Interviewer: The target is a bacterial RelE/ParE family toxin from a type II toxin-antitoxin system: MFEVIYNKQAERALLKLPDNLAKRIRKKMRIIAQNPYGHHNNVTKLKDRPGYRLRVGDWRVIYKILDGQVCILVVKIAPRGSVYR

The starting nanobody, numbered sequentially, is: QVQLQESGGGLVQAGGSLRLSCAASGRTDDIIAVGWYRQAPGKEREFVATIEIAGRTKYADSVKGRFTISRDNAKNTVYLQMNSLKPEDTAVYYCAAVEVWDFKGGGERPEEYGYWGQGTQVTVSS

Predicted starting complex, target first:
């Protein structure tokens, strides 16, 4: 089973969210980690870069699957429209 | 950009111990692995140890049981504890890091590391 790791930006963002939304994001990431390449509602591949986007309400969670390390790294959590890199 | 600075090298008698440090600065949020490599004069650079973002470690066979890699996330510093040193361990030791956005890959081979320190000399006298 893949481990979910949040980088410093993502952790700081979670701390600023309402508790229920932060819990929903963490729960959905745990479910994704059980089968990272399977079908998951509200998950799409990024178009022009490596990684994936999970939608939770008006928020977007950007993550990468690190197969060689058996983990998922969450690299960004931001509102819709401000997640672009 | 990420900058890496090694420290802790020096001269030690065989059987002794040293601890190397690799301090990372700059945009360190996206580092997914840090490794130690070493190069003796006239030889190719060789893998010593790596630590991955989730904490998994790997070691070269020649150092297993003697060297330990560890990380202090609050200080952005990776350590290499080297015990039971042998003259064969004499080399310049380099730390290296791979970033999640680096298209060179997940970073287990030295060619895949995008950031390198300047190196620190370790000399083990017999």
């Amino acid at each position: 089973m893949f481990e979910v790791i949040y980088n410093k930006q993502a952790e700081r963002a979670l701390l600023k969210l309402p508790d229920n939304l932060a819990k929903r994001i963490r729960k959905k990431m745990r479910i994704i980690a059980q089968n990272p390449y399977g079908h998951h509602n509200n998950v799409t591949k990024l178009k022009d870069r490596p990684g994936y986007r999970l939608r939770v309400g008006d928020w977007r969670v950007i993550y990468k699957i690190l197969d060689g390390q058996v983990c998922i790294l969450v690299v960004k959590i931001a509102p819709r429209g401000s997640v672009y890199r | 950009q990420v900058q890496l600075q090694e420290s802790g090298g020096g001269l030690v008698q065989a059987g002794g111990s040293l601890r190397l440090s690799c301090a990372a600065s700059g945009r360190t949020d996206d580092i997914i692995a840090v490794g130690w490599y070493r190069q003796a004069p006239g030889k190719e650079r060789e893998f010593v140890a790596t630590i991955e973002i989730a904490g998994r470690t790997k070691y070269a066979d020649s150092v297993k049981g003697r060297f330990t890699i560890s990380r202090d996330n609050a200080k952005n510093t990776v350590y290499l504890q080297m015990n039971s040193l042998k003259p064969e361990d004499t080399a310049v030791y380099y730390c290296a890091a791979v970033e999640v956005w680096d298209f060179k890959g997940g970073g287990e081979r030295p060619e895949e590391y995008g950031y390198w320190g300047q190196g620190t000399q370790v000399t083990v006298s017999s």

Designer: Every structure and binding effect here is predicted, not measured.

Interviewer: Would glutamate in place of the binder's Val100 destabilise the complex?

Designer: Yes, likely severely. Val100, in CDR3, rests against target Lys64 and Leu73, and the mutant has no reliable pose. Charge probably suits that greasy surface poorly, despite the nearby lysine.

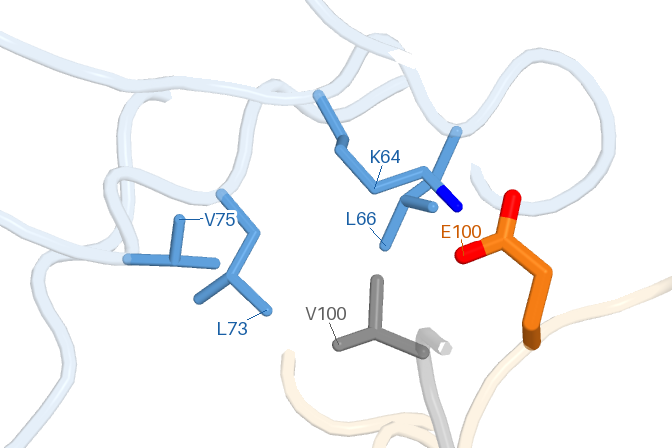
Glutamate (orange) in place of Val100 (gray), overlaid on the earlier pose, with target Lys64 and Leu73 (blue). Throughout, dashed lines are the polar contacts of just the one model drawn; some don't hold up in repeat predictions, and the text doesn't count them.

Interviewer: With phenylalanine in place of Asp29 and leucines in place of Val100 and Trp101, is binding stronger or weaker?

Designer: Much weaker, in the prediction. Asp29 originally touches target Lys8, while the other two cover target Lys64, Leu73 and Val75. No dependable pose remains, and no substitution can be blamed individually.

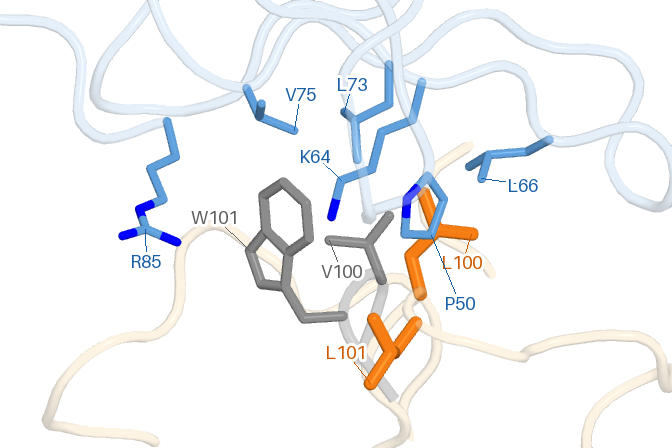
Leucines in place of Val100 and Trp101, near target Lys64, Leu73 and Val75.

Interviewer: Would I regret ordering tyrosine in place of Asp29, threonine in place of Ala54 and alanine in place of Val98?

Designer: Probably; predicted binding gets far worse. Beforehand, Asp29 meets target Lys8, Ala54 meets target Ile5, and Val98 makes no lasting contact. The mutant's placement is uncertain, as is the cause.

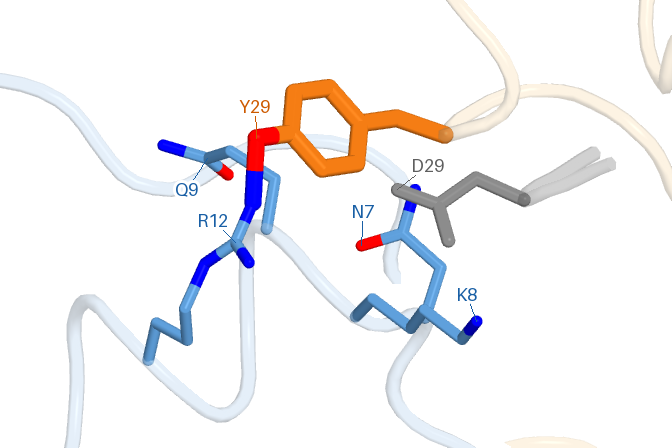
Tyrosine in place of Asp29, near target Asn7 and Lys8.

Interviewer: Would leucine in place of Asp30 destabilise the complex?

Designer: No, it is likely stabilised, and this becomes the working design. This CDR1 position trades a hydrogen bond to target Asn7 for nonpolar contact with target Val75, plausibly sparing the cost of burying a charge. Asp29's backbone now bonds to that asparagine, while Val100 gains target Val75 and Trp101 gains target Pro50.

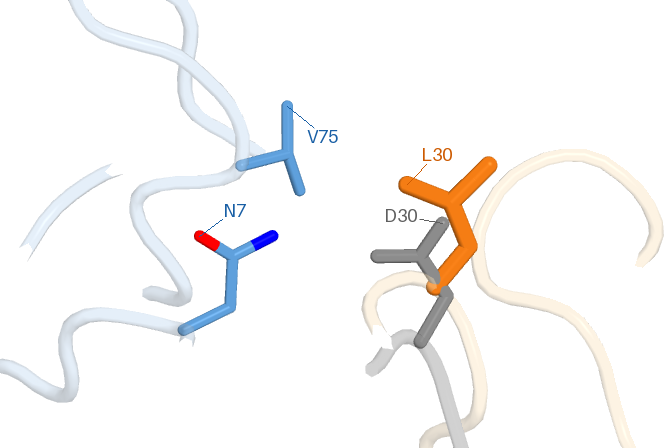
Leucine in place of Asp30, with target Asn7 and Val75.

Interviewer: Stronger or weaker with leucine in place of Ile53 and tyrosines in place of Ala54 and Trp101?

Designer: Predicted to be far weaker, without a convincing pose. Ile53 lies against target Ile5 and Leu73, and Ala54 only grazes the surface. Trp101 spreads across target Leu46, Arg49, Pro50, Gly51, Ile62, Lys64 and Val75. A smaller ring may not cover that patch, though its effect isn't isolated.

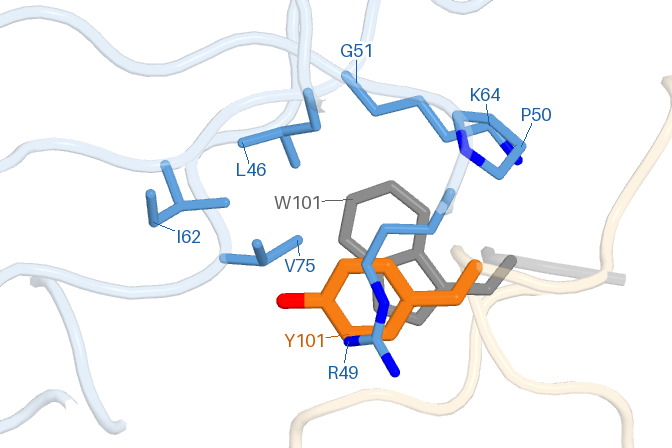
Tyrosine in place of Trp101, among target Leu46, Pro50 and Ile62.

Interviewer: Is glutamine in place of Glu52 something I'd regret?

Designer: Not really; expected binding is about unchanged, so Glu52 stays. Either side chain leans on target Gln69, suggesting the charge is dispensable. Arg56 loses its hydrogen bond to target Gly68's backbone without evident cost.

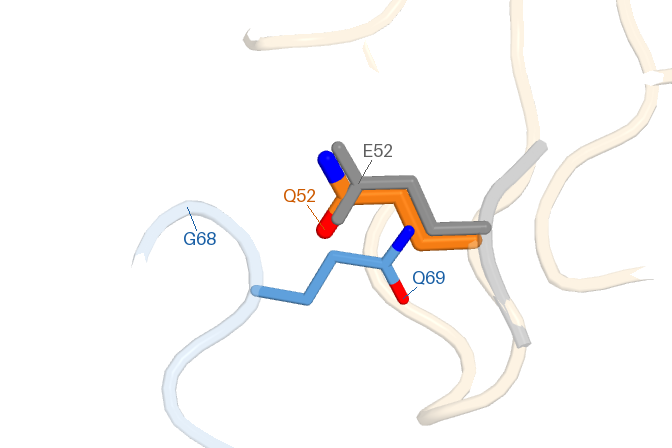
Glutamine in place of Glu52, beside target Gly68 and Gln69.

Interviewer: Would aspartate in place of Glu52, leucine in place of Ile53 and histidine in place of Arg56 destabilise the complex?

Designer: Yes, likely greatly. These CDR2 residues normally engage target Gly68 and Gln69, with Ile53 also reaching target Ile5 and Leu73. Without a trustworthy pose, I can't say which change matters.

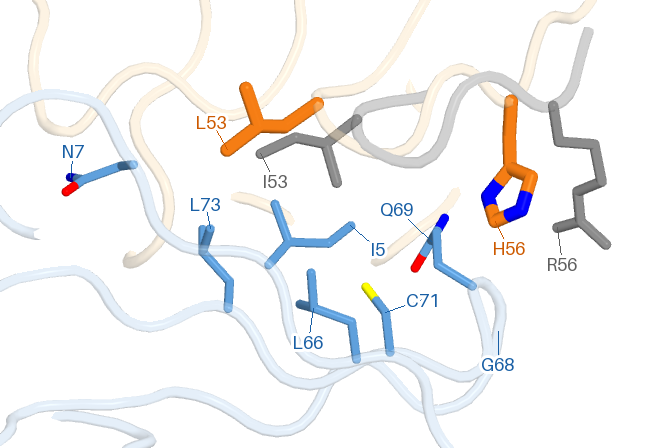
Leucine and histidine in place of Ile53 and Arg56, near target Ile5, Gly68 and Gln69.

Interviewer: Stronger or weaker with threonine in place of Ala33, tyrosine in place of Ile53 and histidine in place of Arg56?

Designer: Weaker, as modelled. Tyr53 keeps target Ile5 and Leu73 and reaches target Asn7 and Lys8's backbone, but neither Thr33 nor His56 holds a contact. Despite new bonds elsewhere, binder positions 32 and 53 lose their backbone bonds to target Gln69, and Leu30 leaves target Val75. The loops may sit differently.

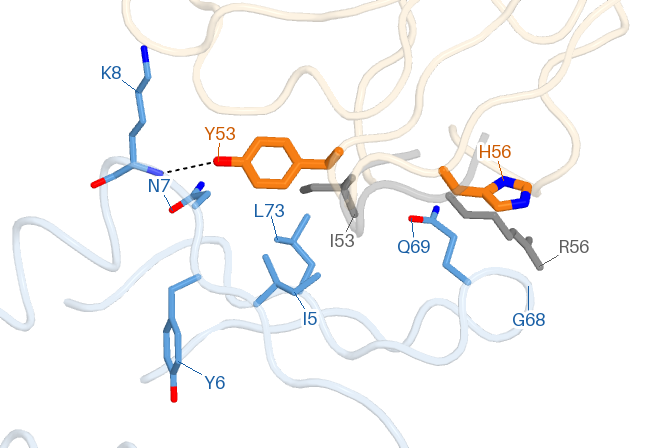
Tyrosine and histidine in place of Ile53 and Arg56, near target Ile5, Lys8 and Gly68.

Interviewer: Would I regret aspartate in place of Glu52, leucine in place of Ile53 and proline in place of Phe103?

Designer: Probably; computed binding falls steeply, leaving no clear pose. The original residues touch target Gln69, Ile5, Leu73 and Leu66. Leu53 recurs in badly performing mutants, but always with other substitutions.

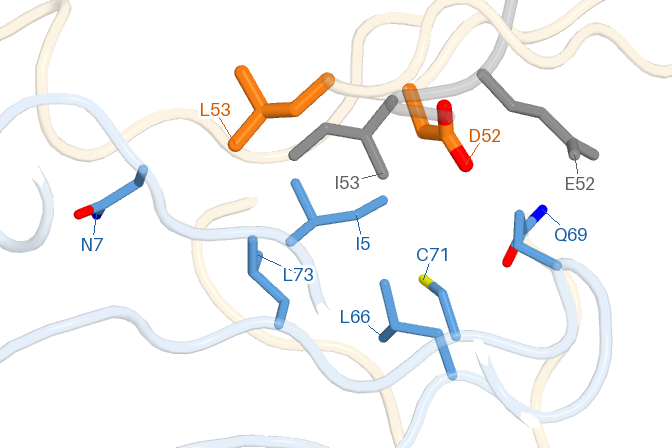
Aspartate and leucine in place of Glu52 and Ile53, near target Gln69 and Leu73.

Interviewer: Would leucine in place of Ile32 destabilise the complex?

Designer: Yes, likely drastically, with no settled pose. Ile32 sits against target Leu66, and its backbone bonds to target Gln69. Leucine is similarly greasy, so branching close to the backbone may be what matters.

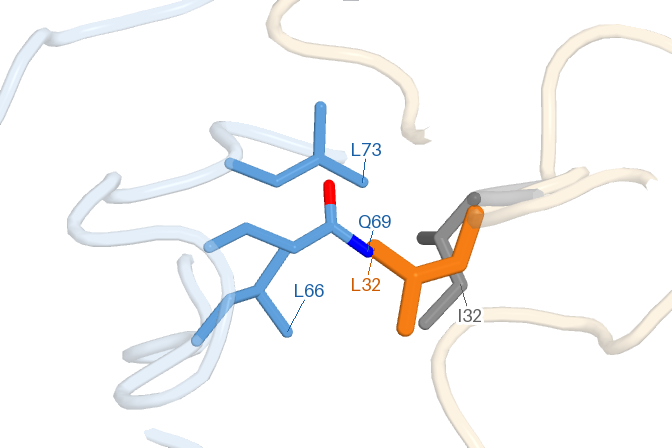
Leucine in place of Ile32, with target Leu66 and Gln69.

Interviewer: Stronger or weaker with asparagines in place of Asp29 and Ala54, and glutamate in place of Trp101?

Designer: Far weaker by prediction, and not reliably placed. Asp29 holds target Asn7 beforehand, and Ala54 is peripheral. Swapping tryptophan's broad, largely nonpolar contact for a charge is a plausible but unproven cause.

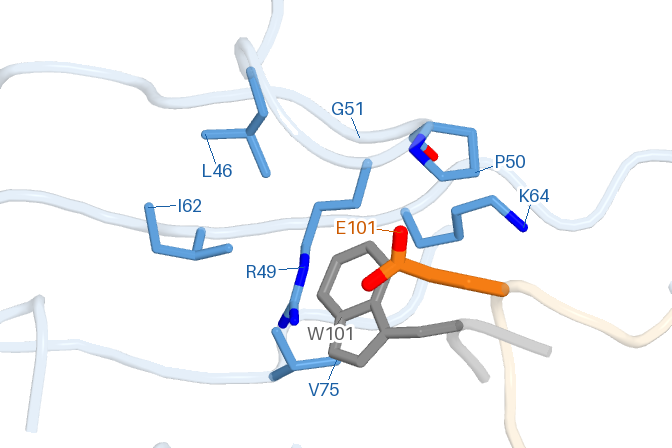
Glutamate in place of Trp101, overlaid on the earlier pose, with target Leu46, Pro50 and Ile62.

Interviewer: Would I regret threonine in place of Phe103?

Designer: No, it improves predicted binding and joins the working design. Ring contact with target Leu66 gives way to a backbone hydrogen bond to target Lys64, perhaps because CDR3 settles more comfortably.

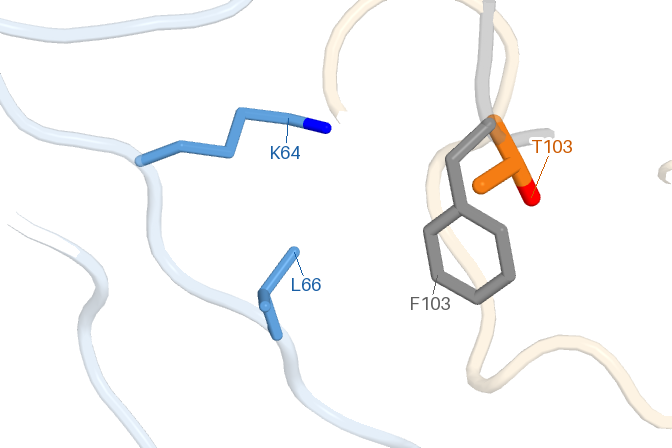
Threonine in place of Phe103, with target Lys64 and Leu66.

Interviewer: Would tyrosine in place of Thr103 destabilise the complex?

Designer: No, stability likely stays about the same, and Thr103 remains. Tyrosine contacts target Leu66 and bonds to the backbones of target Gly68 and Gln69, but binder positions 100 and 103 lose backbone bonds to target Lys64. These changes may cancel.

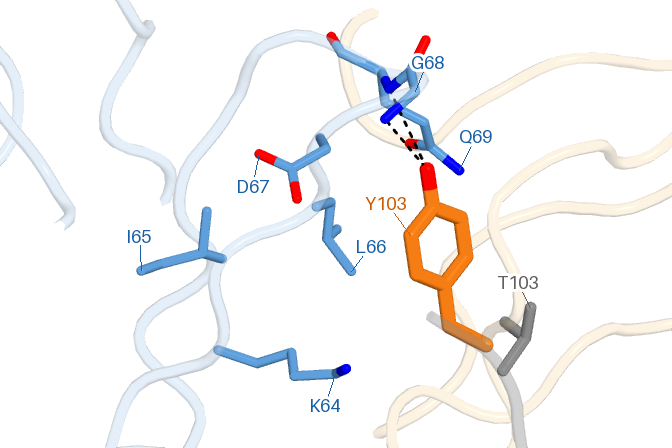
Tyrosine in place of Thr103, with target Lys64, Leu66, Gly68 and Gln69.

Interviewer: Stronger or weaker with aspartate back in place of Leu30?

Designer: Weaker, as computed. Leu30 only brushes target Asn7 and Val75 here, yet outperforms aspartate's hydrogen bond to that asparagine. That bond may not repay stripping water from a charge.

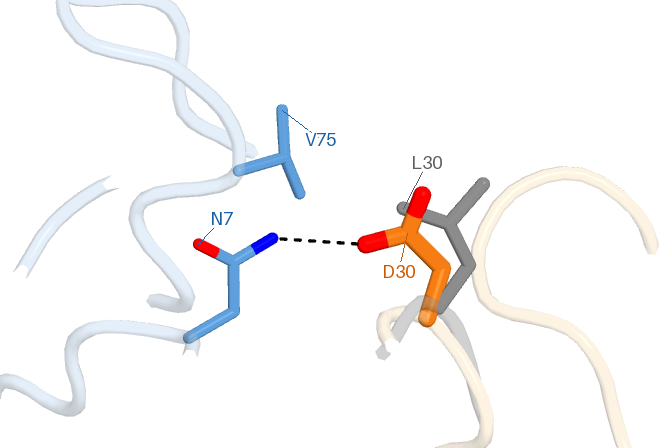
Aspartate in place of Leu30, with target Asn7 and Val75.

Interviewer: Would I regret valine in place of Ile32, isoleucine in place of Ala33 and tyrosine in place of Thr103?

Designer: No, modelled binding improves, and all three enter the working design. Val32 preserves isoleucine's branching and contacts, Ile33 just skims target Gln69, and Tyr103 again bonds to target Gly68 and Gln69. Trp101 gains target Leu46, while Ile53 loses target Ile5 and Val100 its bond to target Lys64. No single substitution earns the credit.

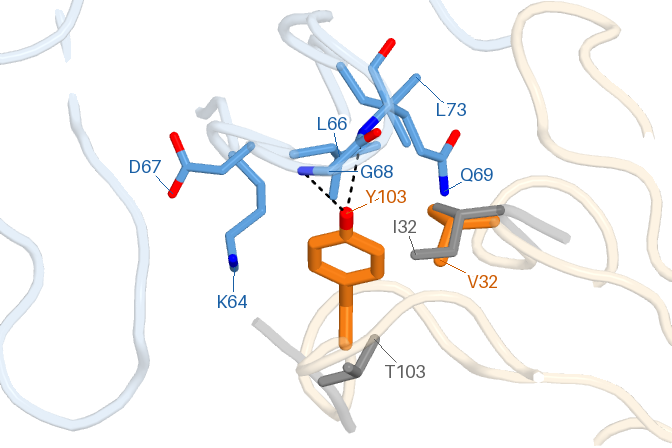
Valine and tyrosine in place of Ile32 and Thr103, with target Leu66, Gly68 and Gln69.

Interviewer: Would phenylalanine in place of Asp29 destabilise the complex?

Designer: Yes, it likely would. The backbone bond to target Asn7 survives, but the packing against it goes. A bulky ring may fit this polar edge poorly.

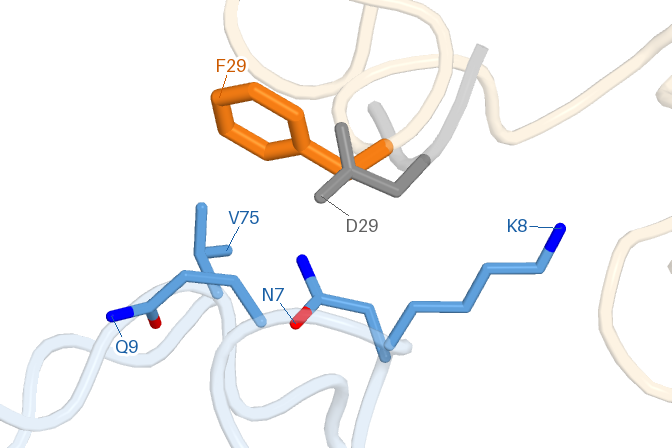
Phenylalanine in place of Asp29, near target Asn7, Lys8 and Gln9.

Interviewer: Stronger or weaker with leucine in place of Tyr103?

Designer: Neither; predicted binding is comparable, so Tyr103 stays. Leucine keeps target Leu66 without tyrosine's hydrogen bonds, suggesting they are optional. Meanwhile, Ile53 regains target Ile5 and Val100 loses target Val75.

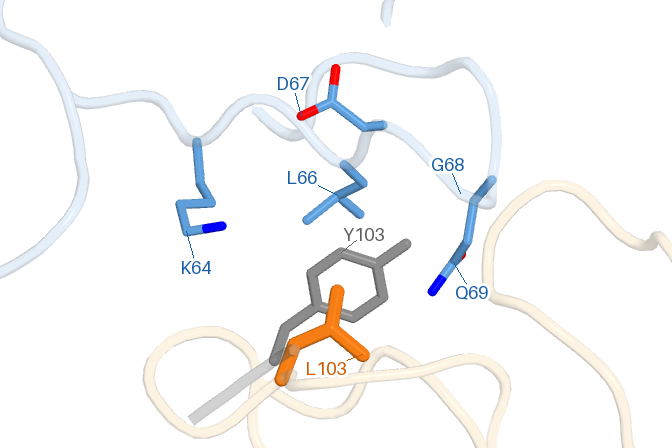
Leucine in place of Tyr103, with target Leu66, Gly68 and Gln69.

Interviewer: Which design comes out best?

Designer: The one carrying Leu30, Val32, Ile33 and Tyr103, with a confidently modelled interface and far better predicted binding than the start: QVQLQESGGGLVQAGGSLRLSCAASGRTDLIVIVGWYRQAPGKEREFVATIEIAGRTKYADSVKGRFTISRDNAKNTVYLQMNSLKPEDTAVYYCAAVEVWDYKGGGERPEEYGYWGQGTQVTVSS

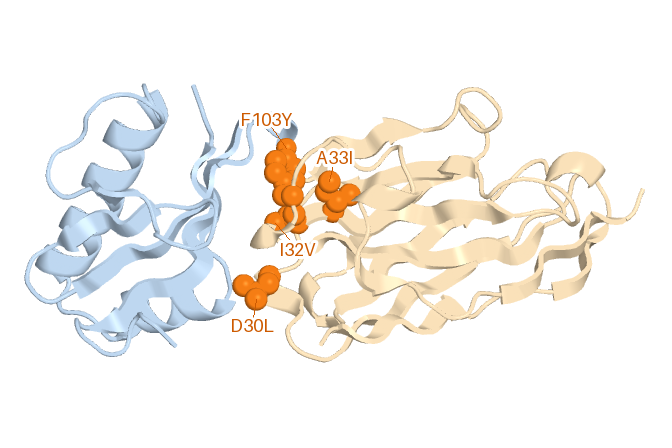
The final complex, target pale blue and binder pale orange, with side chains that differ from the start as orange spheres.

Interviewer: What does this target want from a binder?

Designer: The predictions favor nonpolar coverage of its strands: Val100 against target Lys64, Leu73 and Val75, Trp101 extending over target Ile62, Leu46 and Pro50, and leucine rather than aspartate at binder position 30. They favor isoleucine or valine at 32 against target Leu66, and retain Ile53 against target Leu73, with both backbones bonding to target Gln69. Binder position 52 accepts glutamate or glutamine, and 103 accepts threonine, tyrosine or leucine.

They argue against glutamate at 100, leucine at 32 and phenylalanine at 29. Replacing Ile53 or Trp101 also looks risky, though that evidence comes only from combined substitutions.